# A minibinder for Enterococcus shikimate kinase

The target was shikimate kinase from Enterococcus.

Target sequence: MQIVLVGFMGSGKTTIGSLLSKELNQLFIDTDETITNRINMSVNEYFTLYGEPKFRQLETTVLAELTENKGVLSTGGGIVTNEANRSILKQLPHVVYLKTAPDEFIRRLEADKTNVRPLFLSRKTDEMIALFQERESFYHEVASHIVETTNKTPEAIVLEIMKEVGVE

Starting minibinder: SFYLFNNGGTSYELEQQFMALLDEFEALRDRLKAMLASGEASEEEIEEVEEEMEEVLEVMELMIRIYF

All the structures and changes in binding described here were predicted by computation, not measured.

## The middle of the second helix

We began with Glu50→Asp and Leu57→Glu in the binder's second helix. Glu50 had formed a salt bridge with the target's Arg117 and rested on Pro118, while Leu57 lay against its Lys124 and Met128. Should both be adopted, the prediction went, the target would be held more weakly. No reliable pose emerged, so we can only suspect the shortened acid or the charge placed against greasy side chains.

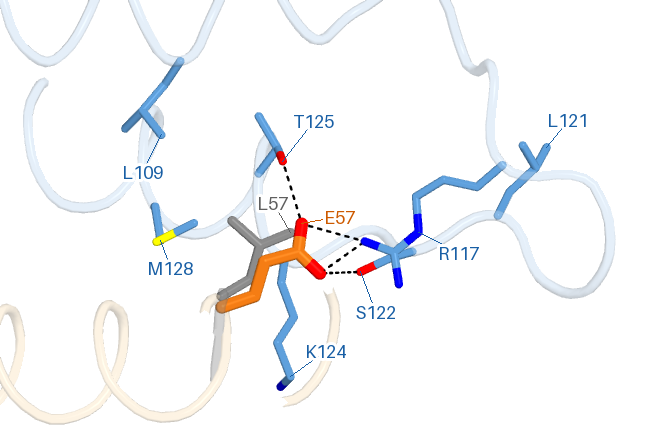
Leu57→Glu near the target's Leu121, Lys124 and Met128, with the old side chain gray, the new one orange and target residues blue. Only one of the repeated predictions is pictured each time, with dashes for its possible hydrogen bonds; the text counts only contacts that most of the models share.

Consider next Ser1→Gly, at a position without steady contacts, and Glu61→Arg, whose glutamate had paired with the target's Lys124 and touched Met128, close to Glu127. Together they worsened predicted binding. The arginine only grazed the target's Met128 and Leu131, and the lost salt bridge was a plausible cost.

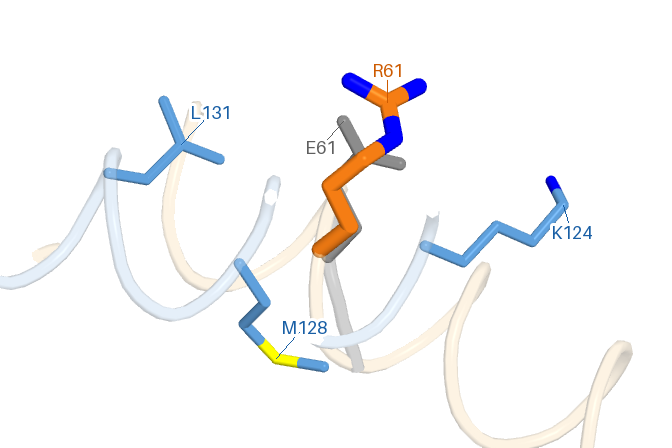
Glu61→Arg with the target's Lys124, Met128 and Leu131.

Leu32→Lys changed a residue with no steady partner, and Leu57→Met returned to the target's Lys124 and Met128. Seemingly, this design's computed affinity was lower than that of the running best, still the starting design. Lys32 brushed the target's Pro118 and Leu121, while Met57 kept the leucine's contacts and added Thr125. The contacts offered no clear explanation.

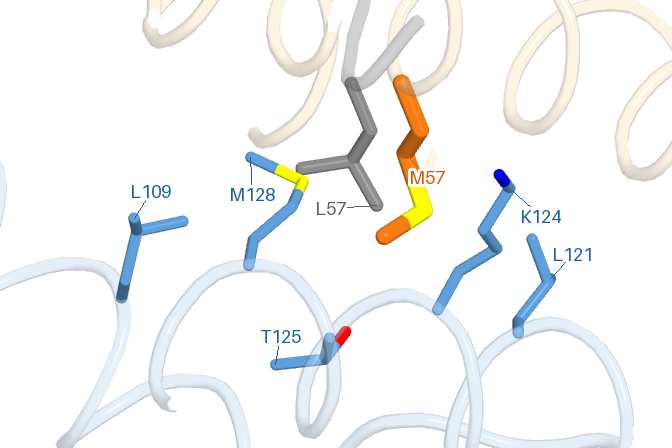
Leu57→Met with the target's Lys124, Thr125 and Met128.

Phe25→Tyr altered a first-helix ring that had just reached the target's Thr125, and Glu51→Arg altered a residue off the interface. The pair was about neutral for predicted binding and was not kept. The tyrosine hydrogen-bonded to the target's Asp112, but the binder's Leu22 left Leu109, perhaps cancelling the gain.

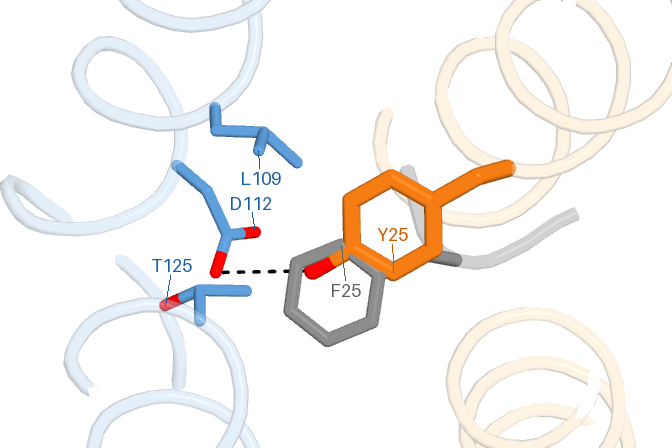
Phe25→Tyr with the target's Leu109, Asp112 and Thr125.

Tyr3→Phe, away from the target, came with Glu61→Lys, again replacing the partner of the target's Lys124. The predicted change in binding was a decrease. Lys61 paired with the target's Glu127 but sat near the like charge of Lys124. Both positive residues tried here had now fared worse, suggesting that an acid suited the position.

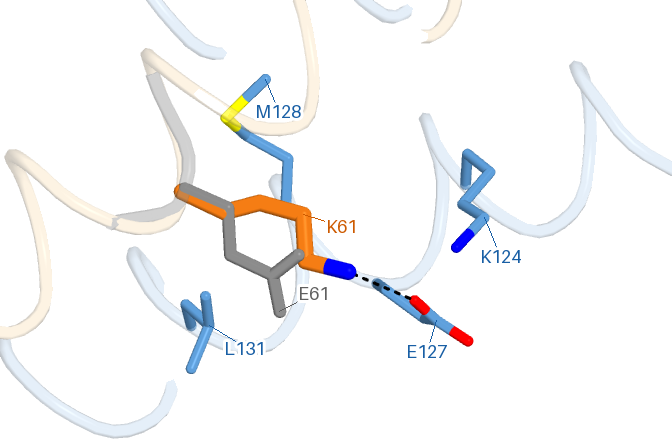
Glu61→Lys with the target's Lys124, Glu127, Met128 and Leu131.

Met53→Gln and Leu57→Tyr replaced neighbors that had covered the target's Leu121, Lys124 and Met128. Given these substitutions, the design was expected to fall short of the running best. It found no dependable pose; the bulky tyrosine may have fitted poorly, though the glutamine could not be excluded.

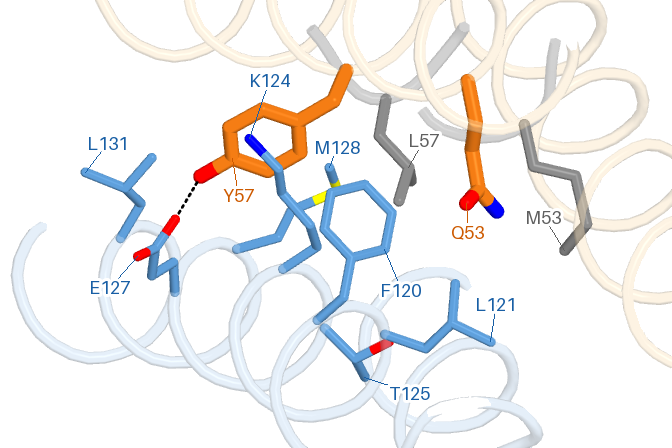
Leu57→Tyr and Met53→Gln near the target's Leu121, Lys124 and Met128.

## The C-terminal end

Leu57→Val shortened the residue over the target's Lys124 and Met128, and Arg65→Trp removed a salt bridge to its Glu52. With both adopted, the modelled hold on the target weakened. Val57 touched the target's Leu121 and Lys124 but missed Met128. Trp65 lay on its Glu52 and Leu131, keeping a backbone hydrogen bond to Arg56. Either lost reach or lost charge could have mattered.

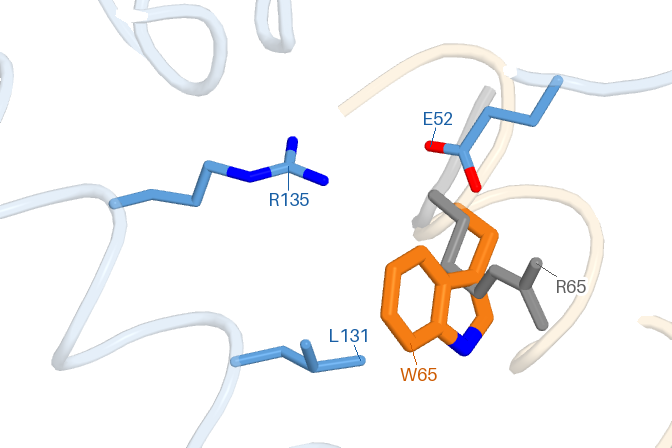
Arg65→Trp with the target's Glu52, Leu131 and Arg135.

Take Phe2→Ser, which had no contact to lose, with Phe68→Pro. The terminal phenylalanine had nestled among the target's Phe8, Met9, Phe105 and Phe132, its backbone bonded to Arg135 and Tyr139. Predicted binding worsened. The binder shifted, and Pro68 met the target's Phe55 and the backbone of Gly77 and Gly78. A rigid proline probably could not fill the old hydrophobic site.

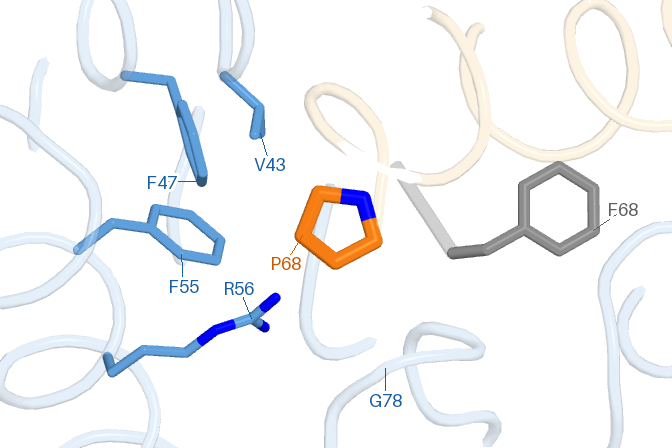
Phe68→Pro near the target's Phe47, Phe55 and Gly78, with the old binder laid onto the new pose.

## The charged rim

Glu43→Asn changed another salt-bridge partner of the target's Arg117, and Glu54→Ala trimmed a side chain resting on its Phe120. Computed affinity appeared about the same, so the running best stood. Asn43 lost steady contact, Ala54 still touched Phe120, and the binder's Arg29 paired with the target's Asp112. Neither glutamate seemed essential.

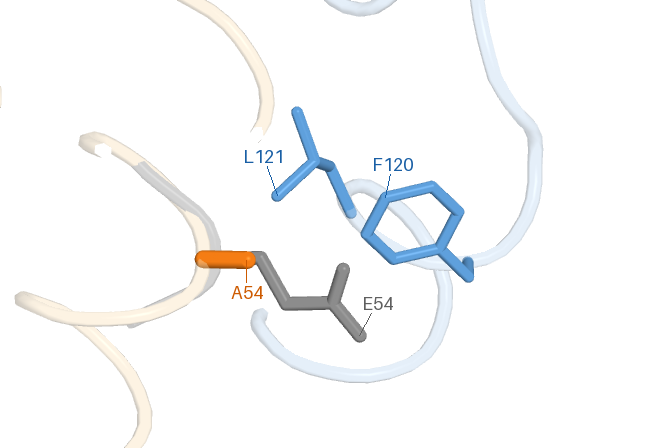
Glu54→Ala with the target's Phe120 and Leu121.

Phe2→Tyr lay outside the interface, whereas Glu26→Asp shortened a residue that both leaned on and paired with the target's Arg108. These were roughly neutral for predicted binding and were left behind. Aspartate gave up the packing but kept the salt bridge, which apparently sufficed.

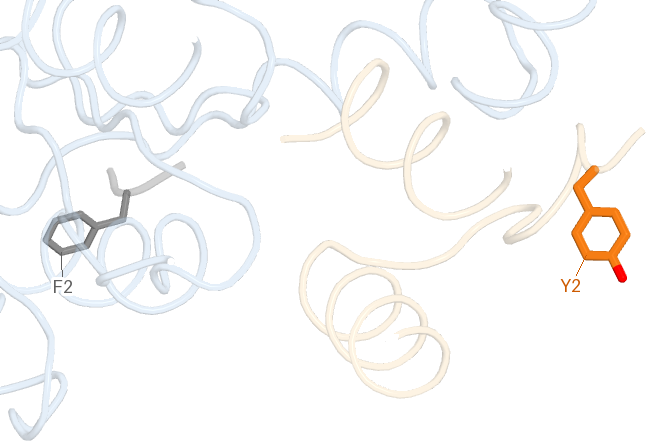
Phe2→Tyr, with the old binder laid onto the new pose and no target residue close enough to draw.

## Around the target's Met9 and Phe47

Arg65→Trp returned, now with Ile66→Trp. The arginine had engaged the target's Glu52 and Arg56, and the isoleucine its Val43, Asn44 and Phe47. The calculation gave a decrease in binding. There was no trustworthy pose, possibly because adjacent tryptophans were too bulky.

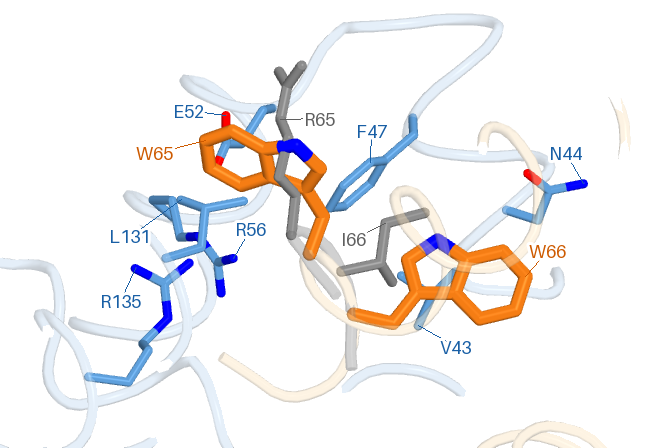
Arg65→Trp and Ile66→Trp near the target's Val43, Phe47, Glu52 and Arg56.

Leu36→Glu changed a residue lying on the target's Arg117, while Phe68→Leu reduced the ring among its Phe8, Met9, Phe105 and Phe132. Given both, the design was expected to surpass the running best, and it took that place. Glu36 formed a salt bridge with Arg117. Leu68 kept the target's Met9 and Arg135 and bonded backbone to backbone with Gly78, while the binder's Glu15 and Phe18 also reached Met9. The new charge pair, an easier terminal fit or both may have helped.

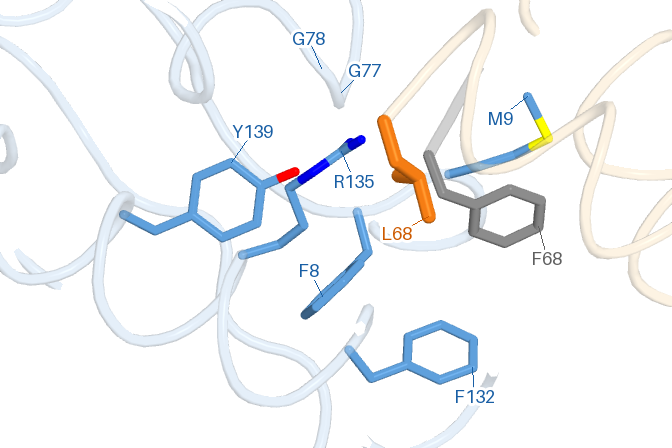
Phe68→Leu with the target's Phe8, Met9, Gly78 and Arg135.

On that background came Ile64→Phe and Ile66→Phe. Ile64 had touched the target's Met128, Leu131 and Phe132, and Ile66 its Val43 and Phe47. With these adopted, the target was predicted to be held more tightly, and both were carried forward. Phe64 extended to the target's Phe8, Met9 and Arg135, plausibly filling room left by the former Phe68. Phe66 lay on its Phe47 and Glu52, with a backbone bond to Arg56. Their separate shares remained unknown.

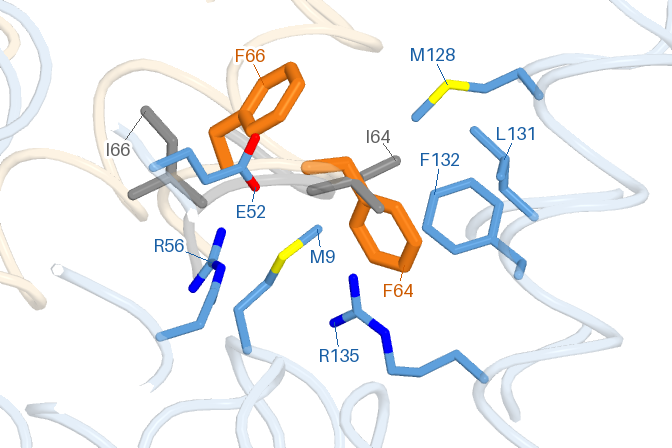
Ile64→Phe and Ile66→Phe with the target's Met9, Glu52, Arg56, Leu131 and Phe132.

## Along the first helix

Now consider Ser11→Tyr and Met53→Phe. The serine had hydrogen-bonded to the target's Asp32, and the methionine had touched its Leu121. Predicted binding hardly moved, and neither was kept. Tyr11 lay on the target's Asp32 and Val43, and Phe53 added Val116. Losing the serine's bond and the salt bridge from the binder's Glu61 may have offset the extra packing.

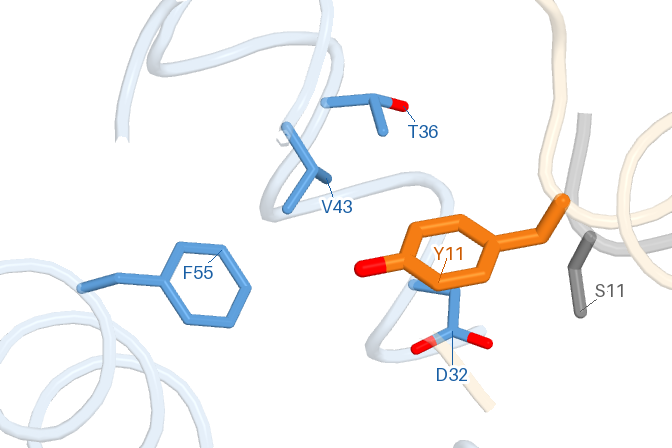
Ser11→Tyr with the target's Asp32, Thr36 and Val43.

Phe18→Trp enlarged a ring set against the target's Met9, Met128 and Phe132. Arg29→Val removed a side chain that had hydrogen-bonded to the target's backbone at Arg108 and Glu110. This design's computed affinity was far lower than that of the running best. The pose shifted, leaving Trp18 on the target's Met9 and Phe105 and Val29 on Asp112, while the binder's Phe64 lost Met9 and Met128. Crowding and lost hydrogen bonds were both plausible causes.

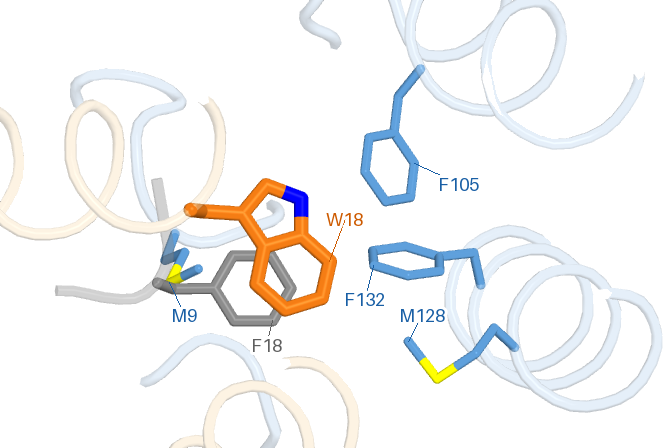
Phe18→Trp with the target's Met9, Phe105, Met128 and Phe132.

## The face of the second helix

Glu36→Leu reverted a residue that by now only skimmed the target's Val116, and Phe64→Leu replaced the ring reaching its Phe8 and Met9. The combination was unfavorable for predicted binding. Leu36 settled on the target's Arg117. Leu64 kept the nearer contacts, including Leu131 and Phe132, but missed Phe8 and Met9, suggesting that the ring's reach mattered.

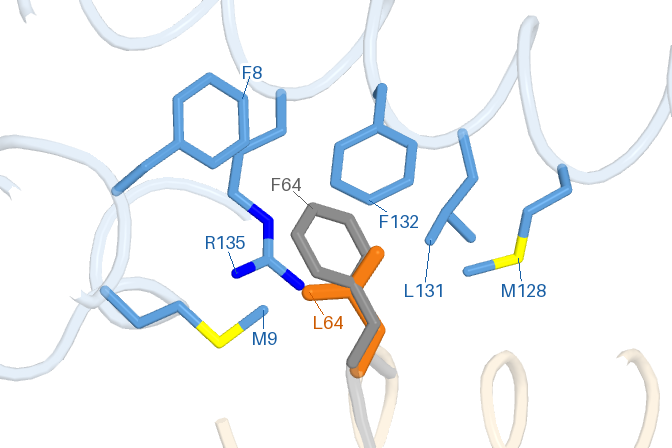
Phe64→Leu with the target's Phe8, Met9, Leu131 and Phe132.

The same Glu36→Leu, beside the target's Val116, was then paired with Leu57→Ala, whose leucine had rested on the target's Lys124. The predicted change was a large decrease. Leu36 again met Arg117, but Ala57 scarcely reached Lys124, and the binder's Glu61 and Phe64 lost the target's Leu131 and Met128, respectively. Leu57 may have supported the packing further along its helix.

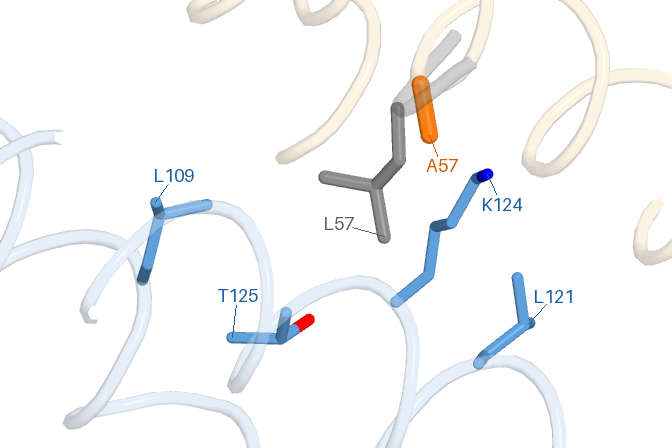
Leu57→Ala with the target's Leu121, Lys124 and Thr125.

Phe64→Ile and Leu68→Phe restored the starting residues at two positions touching the target's Met9 and Arg135. Given these, the design was expected to fall far short of the running best. The binder shifted, Ile64 packed only against the target's Leu131, and Phe68 merely brushed the region around Gly78. Neither reached Met9, so the original arrangement may have been a poor match for Phe66.

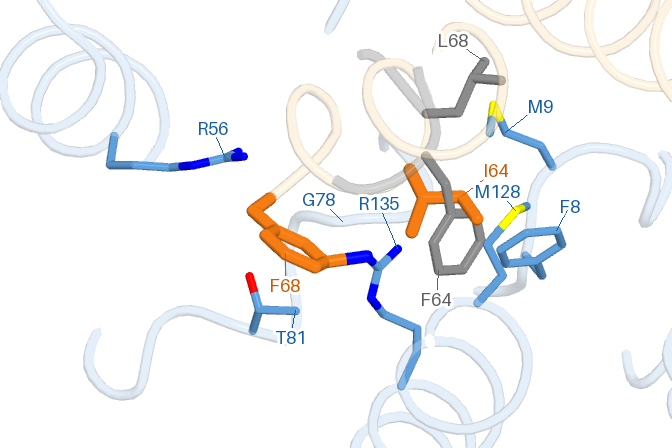
Phe64→Ile and Leu68→Phe with the target's Phe8, Met9, Gly78 and Arg135.

Met53→Glu and Glu54→Leu exchanged the character of neighbors that had touched the target's Leu121 and Phe120, respectively. Should both be adopted, the model indicated, the target would be held more tightly, and this became the running best. Glu53 kept Leu121 and paired with the target's Arg117, while Leu54 spread across its Phe120, Leu121 and Lys124. The exchange probably matched both charge and grease to their surroundings.

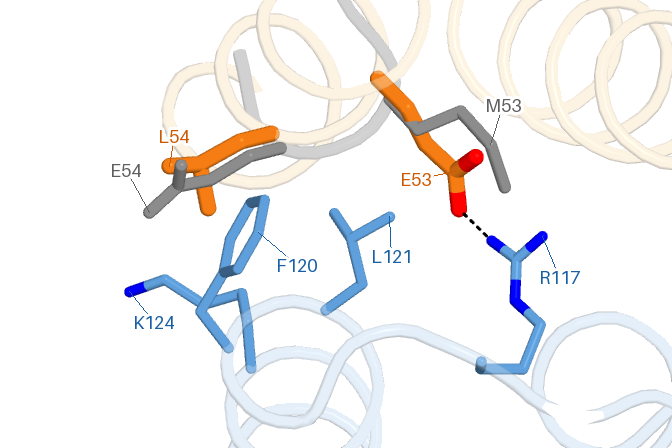
Glu54→Leu and Met53→Glu with the target's Arg117, Phe120, Leu121 and Lys124.

## The interface as a whole

That design was the best overall, with a confidently modelled interface and predicted binding far better than at the start. It carried Leu36→Glu, Met53→Glu, Glu54→Leu, Ile64→Phe, Ile66→Phe and Phe68→Leu.

Final sequence: SFYLFNNGGTSYELEQQFMALLDEFEALRDRLKAMEASGEASEEEIEEVEEEELEVLEVMELMFRFYL

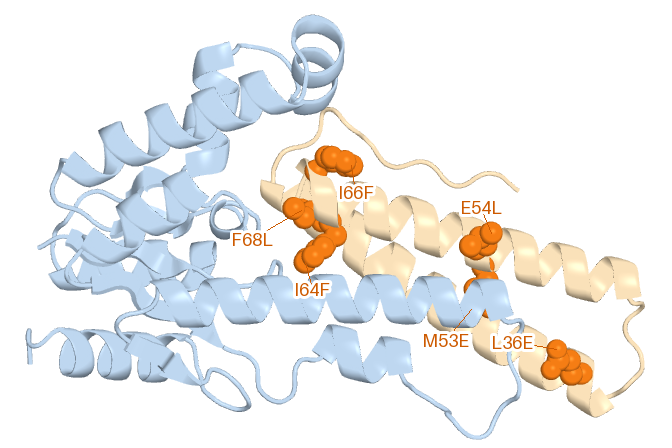
The final complex, with the target pale blue, the binder pale orange and side chains that differ from the start as orange spheres.

Substitutions came in pairs, so individual preferences remain inferences. The predictions favored a hydrophobic center, with the binder's Phe18, Phe64 and Leu68 gathered around the target's Met9, and Phe66 against its Phe47. They favored leucine at binder positions 54 and 57, along the target's Phe120, Leu121 and Lys124; every design replacing Leu57 fared worse.

Around this center, they favored acids facing the target's positive residues: binder positions 23 and 26 at Arg108, 53 at Arg117, and 61 at Lys124. Glu36 was retained but made no steady contact in the final model. The predictions argued against a positive charge at binder position 61, a smaller side chain at 64, proline at 68, and the tested combinations placing tryptophan at 18, 65 or 66.